Mutations in a minibinder against N5-carboxyaminoimidazole ribonucleotide mutase

The target was N5-carboxyaminoimidazole ribonucleotide mutase: MSKPLVSIVMGSDSDLEIMREAGKALDEFGIAYEIDVTSAHRSPERTAEFARKAAGRGIRVIIAGAGGAAHLAGVIAAHTTLPVIGVPIPSTSLNGMDSLLSTVQMPAGIPVATVAIGKPGATNAGILAAQMIALADASVAKKLEKHKEKLARGVKEKSNKLRSSLPR

The minibinder began with this sequence: SQKEYLRWFGKFYVGLFKSPEQLLDYAKDLKHKGQVDSAEEFADAFPDAMKRLGVTKKEVADKYYSQ

Here is the predicted structure of the unmutated complex.
Amino acid sequence: MSKPLVSIVMGSDSDLEIMREAGKALDEFGIAYEIDVTSAHRSPERTAEFARKAAGRGIRVIIAGAGGAAHLAGVIAAHTTLPVIGVPIPSTSLNGMDSLLSTVQMPAGIPVATVAIGKPGATNAGILAAQMIALADASVAKKLEKHKEKLARGVKEKSNKLRSSLPR
Amino acid sequence: SQKEYLRWFGKFYVGLFKSPEQLLDYAKDLKHKGQVDSAEEFADAFPDAMKRLGVTKKEVADKYYSQ
């Protein structure tokens, strides 16, 4: 089994549908990852210990998702030198505005790289993690180049299809 | 801590709450997520929003009971 390079963590198992999108993105680049649940408000010491030990386990990037007035990503970022990507989950009546603000509004010195709310954010978190790994991994860097080419071809294909469907 | 963060969030973003109903819905959401445990804890974190919108601690407690 490949040793995981990315740790995907979430504040509740109910966030899995969204956070799975980060794993799918990492699969596209052949990057091994782990997925787990940890509660910063119920188990703050366990969350801090996870963060402190992650680098020694070979983890290079942590992706953390939580909803509500969440600070899971912030707790992790405070206890590691690894990059932390925060995915705001829209699980309250504020539709992710609360989790977005709680994730991005870190004090100076303790950054969380915050992506979009929900599934688009989780996908981009996986891609951003791949970009970080690619700085030291030429194989992943090559796959990222192919990813960019595929996106460009997809836009061209949609444009051609639209033009061909228009009446004369 | 979670309590300290909630207090900070409530202070800086009081304007995100547009109606008493939205604030009460939010209180119920946070309790369901386990991020607050009681109406007292919610009132402790969101006193400015509650005052601005005229929401009482009793109303928060009643919202928790209503499902």
């Amino acid at each position: 089994m490949s040793k995981p390079l990315v740790s995907i963590v979430m504040g509740s198992d109910s966030d899995l549908e969204i956070m799975r999108e980060a794993g799918k993105a990492l699969d596209e680049f052949g990057i091994a990852y782990e997925i787990d649940v940890t509660s910063a408000h119920r188990s703050p010491e366990r969350t801090a210990e996870f963060a402190r030990k992650a680098a020694g386990r070979g983890i290079r990037v942590i992706i953390a998702g939580a909803g509500g007035a969440a600070h899971l990503a912030g707790v992790i970022a405070a206890h590691t030198t690894l990059p932390v990507i925060g995915v705001p989950i829209p699980s309250t009546s504020l539709n992710g505005m609360d989790s977005l603000l709680s994730t991005v509004q870190m004090p100076a010195g303790i950054p969380v790289a915050t992506v979009a709310i929900g599934k688009p954010g989780a996908t981009n978190a996986g891609i951003l993690a791949a970009q970080m790994i690619a700085l030291a991994d030429a194989s992943v860097a090559k796959k990222l180049e192919k990813h960019k080419e595929k996106l460009a071809r997809g836009v061209k294909e949609k444009s051609n299809k639209l033009r061909s469907s228009l009446p004369r | 801590s979670q309590k300290e963060y909630l207090r900070w969030f409530g202070k800086f973003y009081v304007g995100l709450f547009k109606s008493p109903e939205q604030l009460l819905d939010y209180a119920k959401d946070l309790k369901h997520k386990g991020q607050v445990d009681s109406a007292e804890e919610f009132a402790d974190a969101f006193p400015d929003a509650m005052k601005r919108l005229g929401v009482t601690k009793k109303e928060v407690a009643d919202k928790y009971y209503s499902q």

All structures and effects on binding came from computational prediction, and none was measured.

The first mutant, Gln2→Glu in the binder's first helix, was predicted to leave binding about the same. Neither it nor the starting design could be placed reliably on the target, so the added charge had no contacts to interpret. The starting design remained the parent sequence.

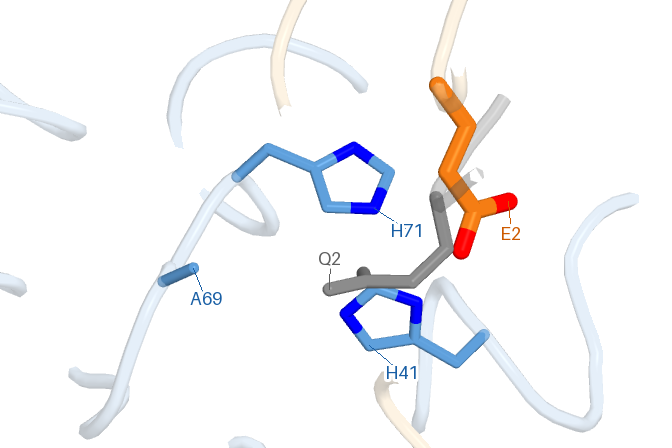
Gln2→Glu near target His41, Ala69 and His71, with the old side chain in gray, the new one in orange and target residues in blue. Here and below, any dashes link polar atoms that lie close in one sampled model; the text follows the consensus of the predictions, so the two can differ.

Tyr5→Thr/Leu16→Thr was predicted to weaken binding. Two bulky side chains on the first helix became small and polar, possibly removing useful nonpolar surface, but the binder's placement was still uncertain.

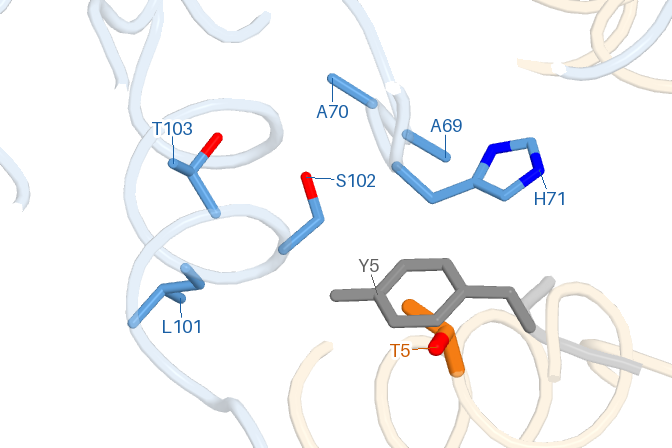
Tyr5→Thr near target Ala69, His71, Leu101 and Ser102.

With Tyr5→Ser/Gly34→Tyr, predicted binding also diminished. The first helix again lost a ring, while a binder loop lost a flexible glycine. Without a dependable complex, either could have been responsible.

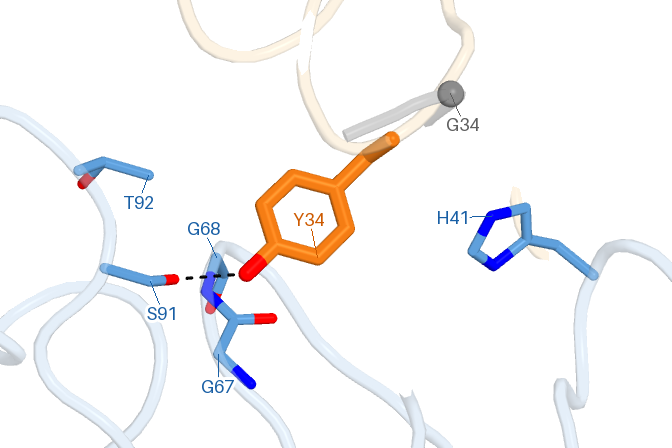
Gly34→Tyr beside target His41, Gly67 and Gly68.

Gln2→Asn/Lys33→Arg made little difference to predicted binding. The mutations preserved an amide on the first helix and a positive charge on the second, and the binder still had no settled position.

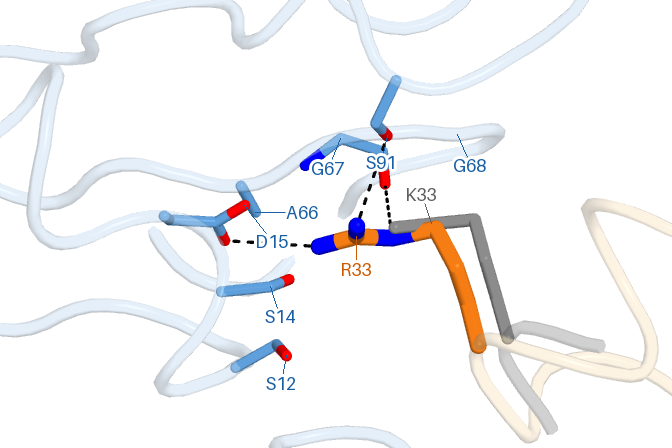
Lys33→Arg near target Gly67, Gly68 and Ser91.

Tyr5→Phe was predicted to boost binding. With only a hydroxyl removed, the binder took a defined position, its Phe5 resting against target Ala69, Leu101 and Ser102. A plain ring may have suited this partly nonpolar patch better in that background. This mutant became the parent sequence.

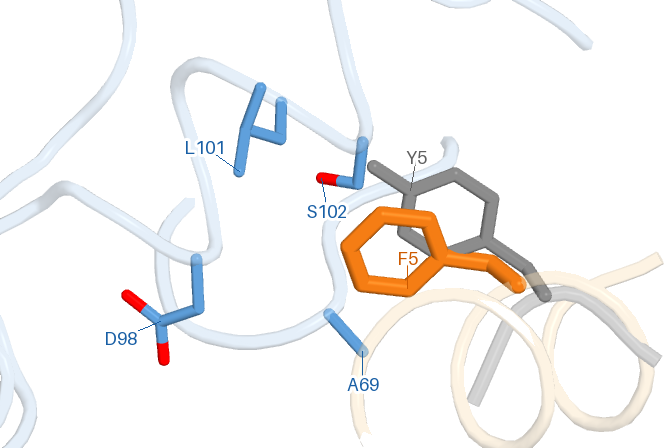
Tyr5→Phe among target Ala69, Asp98, Leu101 and Ser102, with the old binder overlaid on the new pose.

Gln2→Tyr/Tyr13→Ile was predicted to strengthen binding greatly. Binder Gln2 had hydrogen bonded to target His71 and the Ala69 backbone. Tyr2 kept the backbone bond and lay against both His41 and His71, whose rings are good partners for an aromatic side chain. Binder Tyr13 had leaned on target Leu101, whereas Ile13 only grazed Leu94 and Leu101.

The rest of the helix adjusted too. Binder Phe5 traded target Leu101 for His71, binder Phe9 gained Ala69 and Ser102, and binder Leu6 and Trp8 eased away from Ala69 and Leu101, respectively. Both mutations were carried into the parent sequence.

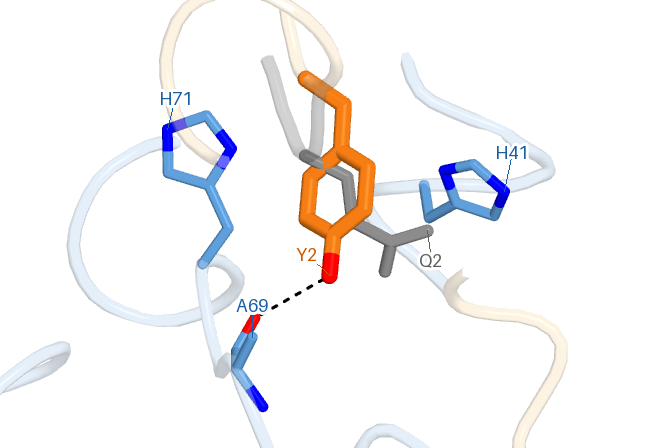
Gln2→Tyr beside target His41, Ala69 and His71, with the old binder overlaid on the new pose.

Leu6→Val/Gln22→Tyr sharply diminished predicted binding. Binder Leu6 had only brushed target Ala69, and binder Gln22 had lightly met Ser93 and Leu94, yet the mutant could no longer be placed reliably. Such faint contacts did not explain the loss, although valine's poor fit to helices may have contributed.

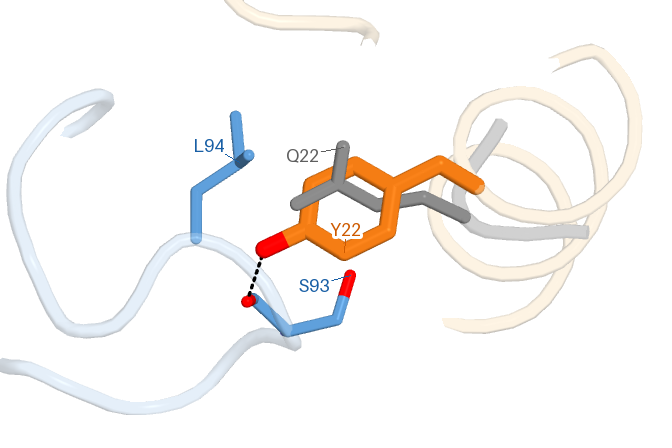
Gln22→Tyr next to target Ser93 and Leu94.

The reversal Phe5→Tyr left predicted binding essentially unchanged. Binder Phe5 had nestled against target Ala69, Ala70, His71 and Ser102, while Tyr5 hydrogen bonded to the Ser102 backbone. Binder Gln22 also gained hydrogen bonds to target Ser93. Phenylalanine's earlier advantage apparently depended on the surrounding sequence. The parent sequence kept Phe5.

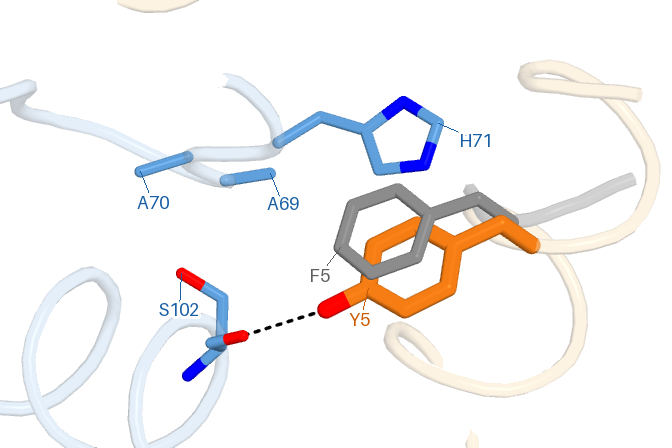
Phe5→Tyr among target Ala69, Ala70, His71 and Ser102.

Phe5→Tyr/Leu16→Met was predicted to weaken binding greatly. Binder Met16 pressed against target Met97 and Leu101, which Leu16 had barely reached, but Tyr5 now only skimmed the patch Phe5 had occupied. Since Tyr5 alone was tolerated, the longer methionine may have shifted the helix at that patch's expense.

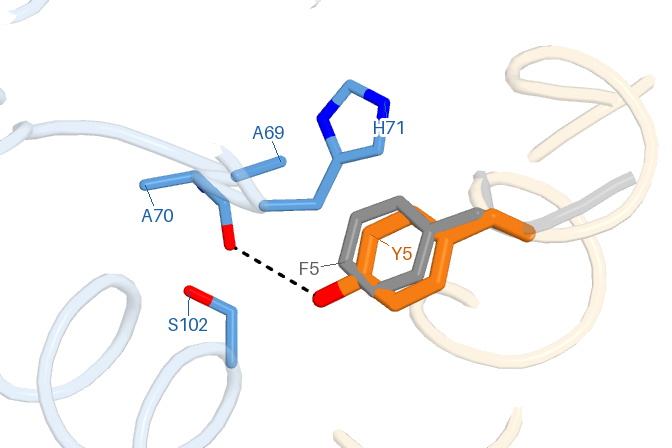
Phe5→Tyr in the double mutant, with target Ala69, Ala70, His71 and Ser102.

For Phe5→Tyr/Phe9→His, the prediction was weaker binding. Binder Phe9 had contacted target Ala69, Asp98, Leu101 and Ser102, and the more polar His9 let go of Leu101. Binder Tyr5 hydrogen bonded to the target backbone from Ala69 to His71, but Tyr2 lost its own bond there. The new polar contacts seemingly did not make up for these losses.

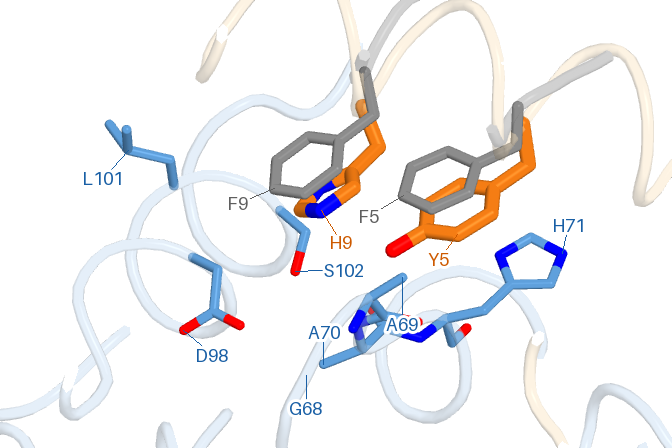
Phe5→Tyr/Phe9→His with target Ala69, His71, Asp98, Leu101 and Ser102.

Tyr26→Ile, on the second helix, was predicted to diminish binding severely. Binder Tyr26 had lain against target Thr92, Leu94 and Asp98 while hydrogen bonding to that aspartate. Isoleucine has neither the reach nor the hydroxyl, which probably explained why the mutant had no reliable placement.

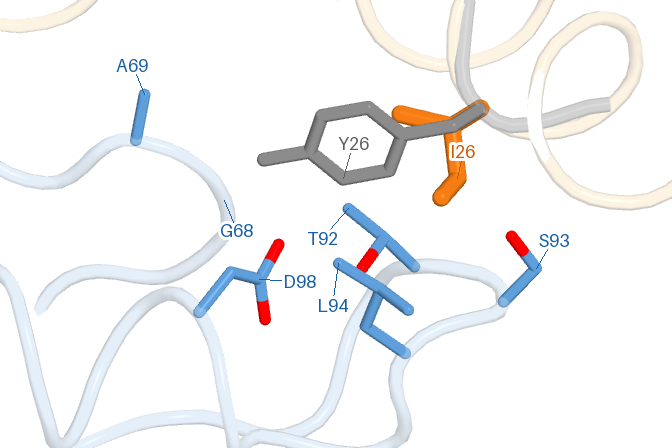
Tyr26→Ile overlaid on the earlier pose, near target Thr92, Leu94 and Asp98.

Predicted binding weakened greatly with Phe5→Tyr/Phe9→Leu. Binder Tyr5 still met target His71 and Ser102, but Leu9 held only Ala69, giving up Asp98, Leu101 and Ser102. Together with the histidine mutant, this suggested that position 9 needed a broad nonpolar ring to bridge the target's loop and helix.

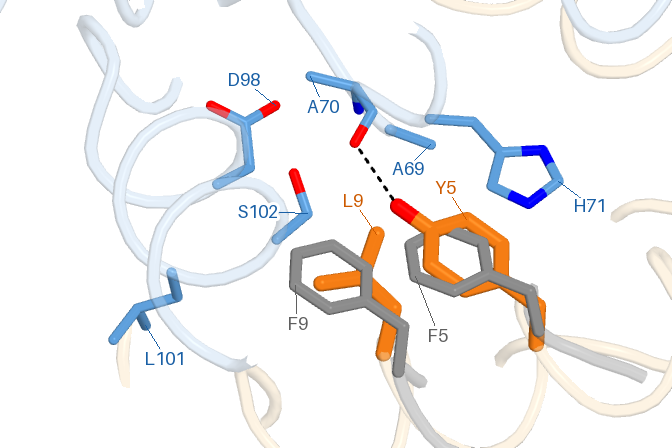
Phe5→Tyr/Phe9→Leu with target Ala69, His71, Asp98, Leu101 and Ser102.

Phe5→Ile/Gln35→Asn was also predicted to weaken binding steeply. In the binder's loop, Gln35 had hydrogen bonded to the backbone of target Gly67 and Ala69, and the mutant gave no trustworthy complex. Asparagine may have been too short, or isoleucine a poor substitute for the ring at position 5. The pair could not separate these explanations.

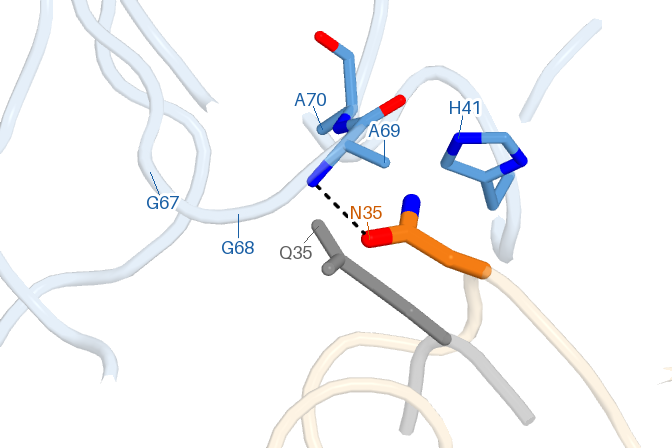
Gln35→Asn beside target Gly67, Gly68 and Ala69.

Tyr2→Asn diminished predicted binding. Binder Asn2 still touched target His41 but lost His71 and the hydrogen bond to the Ala69 backbone, probably because it was too short to span them.

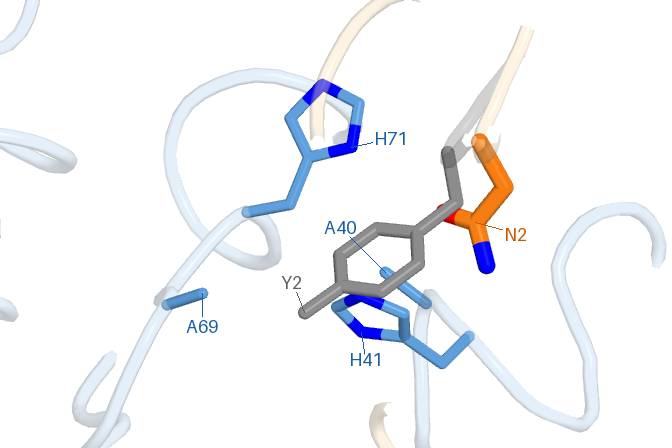
Tyr2→Asn near target His41, Ala69 and His71.

Asp29→Glu/Gln35→Tyr was predicted to diminish binding substantially. Binder Glu29 kept the aspartate's hydrogen bonds to target Ser93. Tyr35 covered more of the target than glutamine had, reaching His41 and Ala70, but lost the bond to the Ala69 backbone. Binder Phe5 also left target Ala69, and binder Lys33 left Gly67 and Gly68. The bulky ring may have crowded this loop, though neither mutation was tested alone.

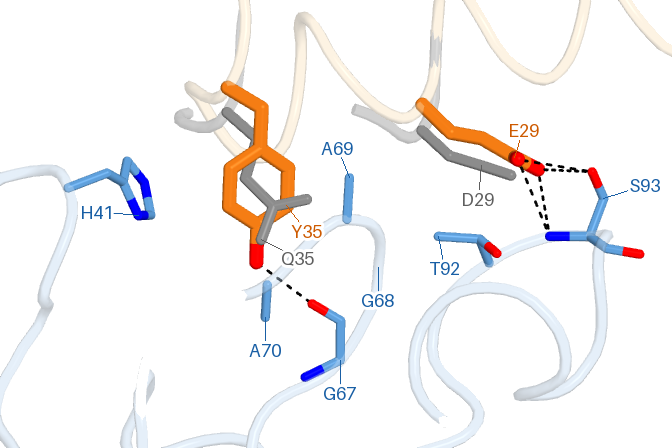
Asp29→Glu/Gln35→Tyr with target His41, Gly67, Ala69, Thr92 and Ser93.

Tyr2→Gln was predicted to weaken binding greatly. Binder Gln2 hydrogen bonded to target His41 and His71, but lacked tyrosine's close fit against His71 and its bond to the Ala69 backbone. Both amides had now fallen short, suggesting that this site favored a ring tipped with a hydroxyl.

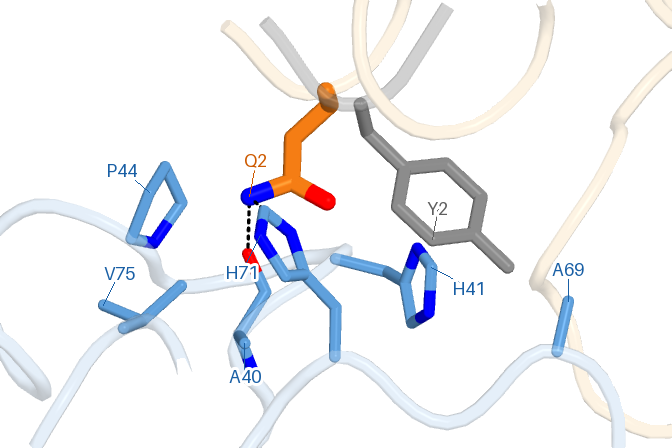
Tyr2→Gln near target His41, Ala69 and His71.

Asp29→Asn/Lys33→Leu was predicted to boost binding. Binder Asn29 stayed against target Thr92 and kept the bond to the Ser93 backbone, losing the one to its side chain. Binder Lys33 had touched target Gly67 and Gly68 and hydrogen bonded to Ser91, whereas Leu33 simply rested on Ser91. Meanwhile, binder Gln22 and the Tyr26 backbone gained hydrogen bonds to target Ser93. Removing both charges may have let the second helix settle better along this uncharged loop. The pair entered the parent sequence together.

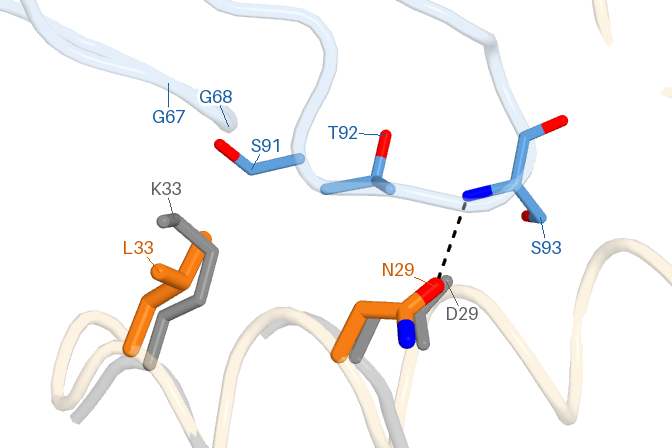
Asp29→Asn/Lys33→Leu along target Gly67, Gly68, Ser91, Thr92 and Ser93.

With Phe9→Tyr, binding was predicted to weaken sharply. Binder Tyr9 retained phenylalanine's partners and added a hydrogen bond to the backbone of target Asp98, so the contacts did not explain the result. Burying the hydroxyl may have cost more than the bond returned.

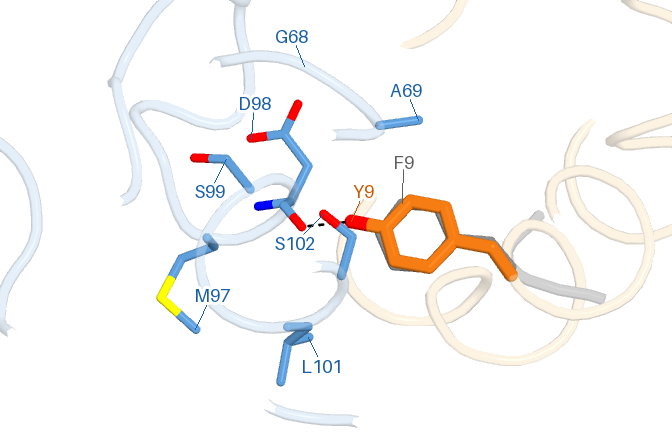
Phe9→Tyr among target Ala69, Asp98, Leu101 and Ser102.

The best design overall carried Gln2→Tyr/Tyr5→Phe/Tyr13→Ile/Asp29→Asn/Lys33→Leu and was predicted to bind far more strongly than the start, with a well-defined interface. Its sequence was: SYKEFLRWFGKFIVGLFKSPEQLLDYAKNLKHLGQVDSAEEFADAFPDAMKRLGVTKKEVADKYYSQ

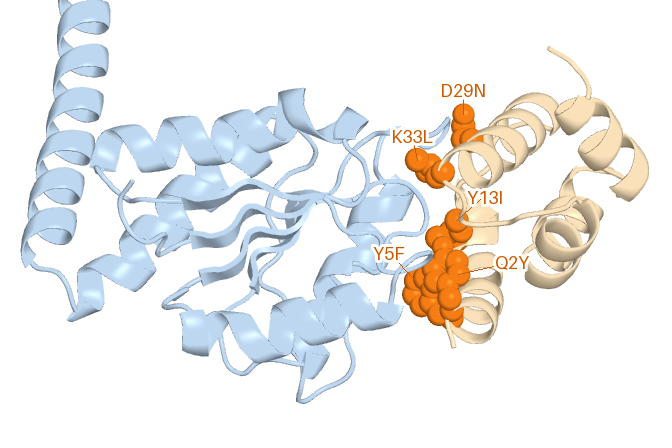
The final complex, with the target in pale blue, the binder in pale orange and side chains that differ from the start as orange spheres.

Against this target, the predictions favored an aromatic face on the binder's first helix. Position 2 did best with tyrosine, lying against target His41 and His71 and bonding to the Ala69 backbone. Position 5 suited phenylalanine, with tyrosine tolerated in some backgrounds, and position 9 preferred phenylalanine to every alternative tried. Binder Trp8 and Phe12, never varied, extended this face to target Gln105, while binder Leu16 and Phe17 covered target Leu94.

On the second helix, the predictions favored Tyr26 reaching target Asp98, and the neutral pair Asn29 and Leu33 along target Ser91 to Ser93. In the binder's following loop, they favored Gln35 bonding to the backbone of target Gly67 and Ala69. The changes to avoid were giving up the rings at positions 2, 5, 9 or 26 and adding polarity at position 9. Less certainly, because they were tried only in pairs, methionine at 16 and a shorter or bulkier residue at 35 were also disfavored. An extra hydrogen bond was not in itself a sign of stronger predicted binding.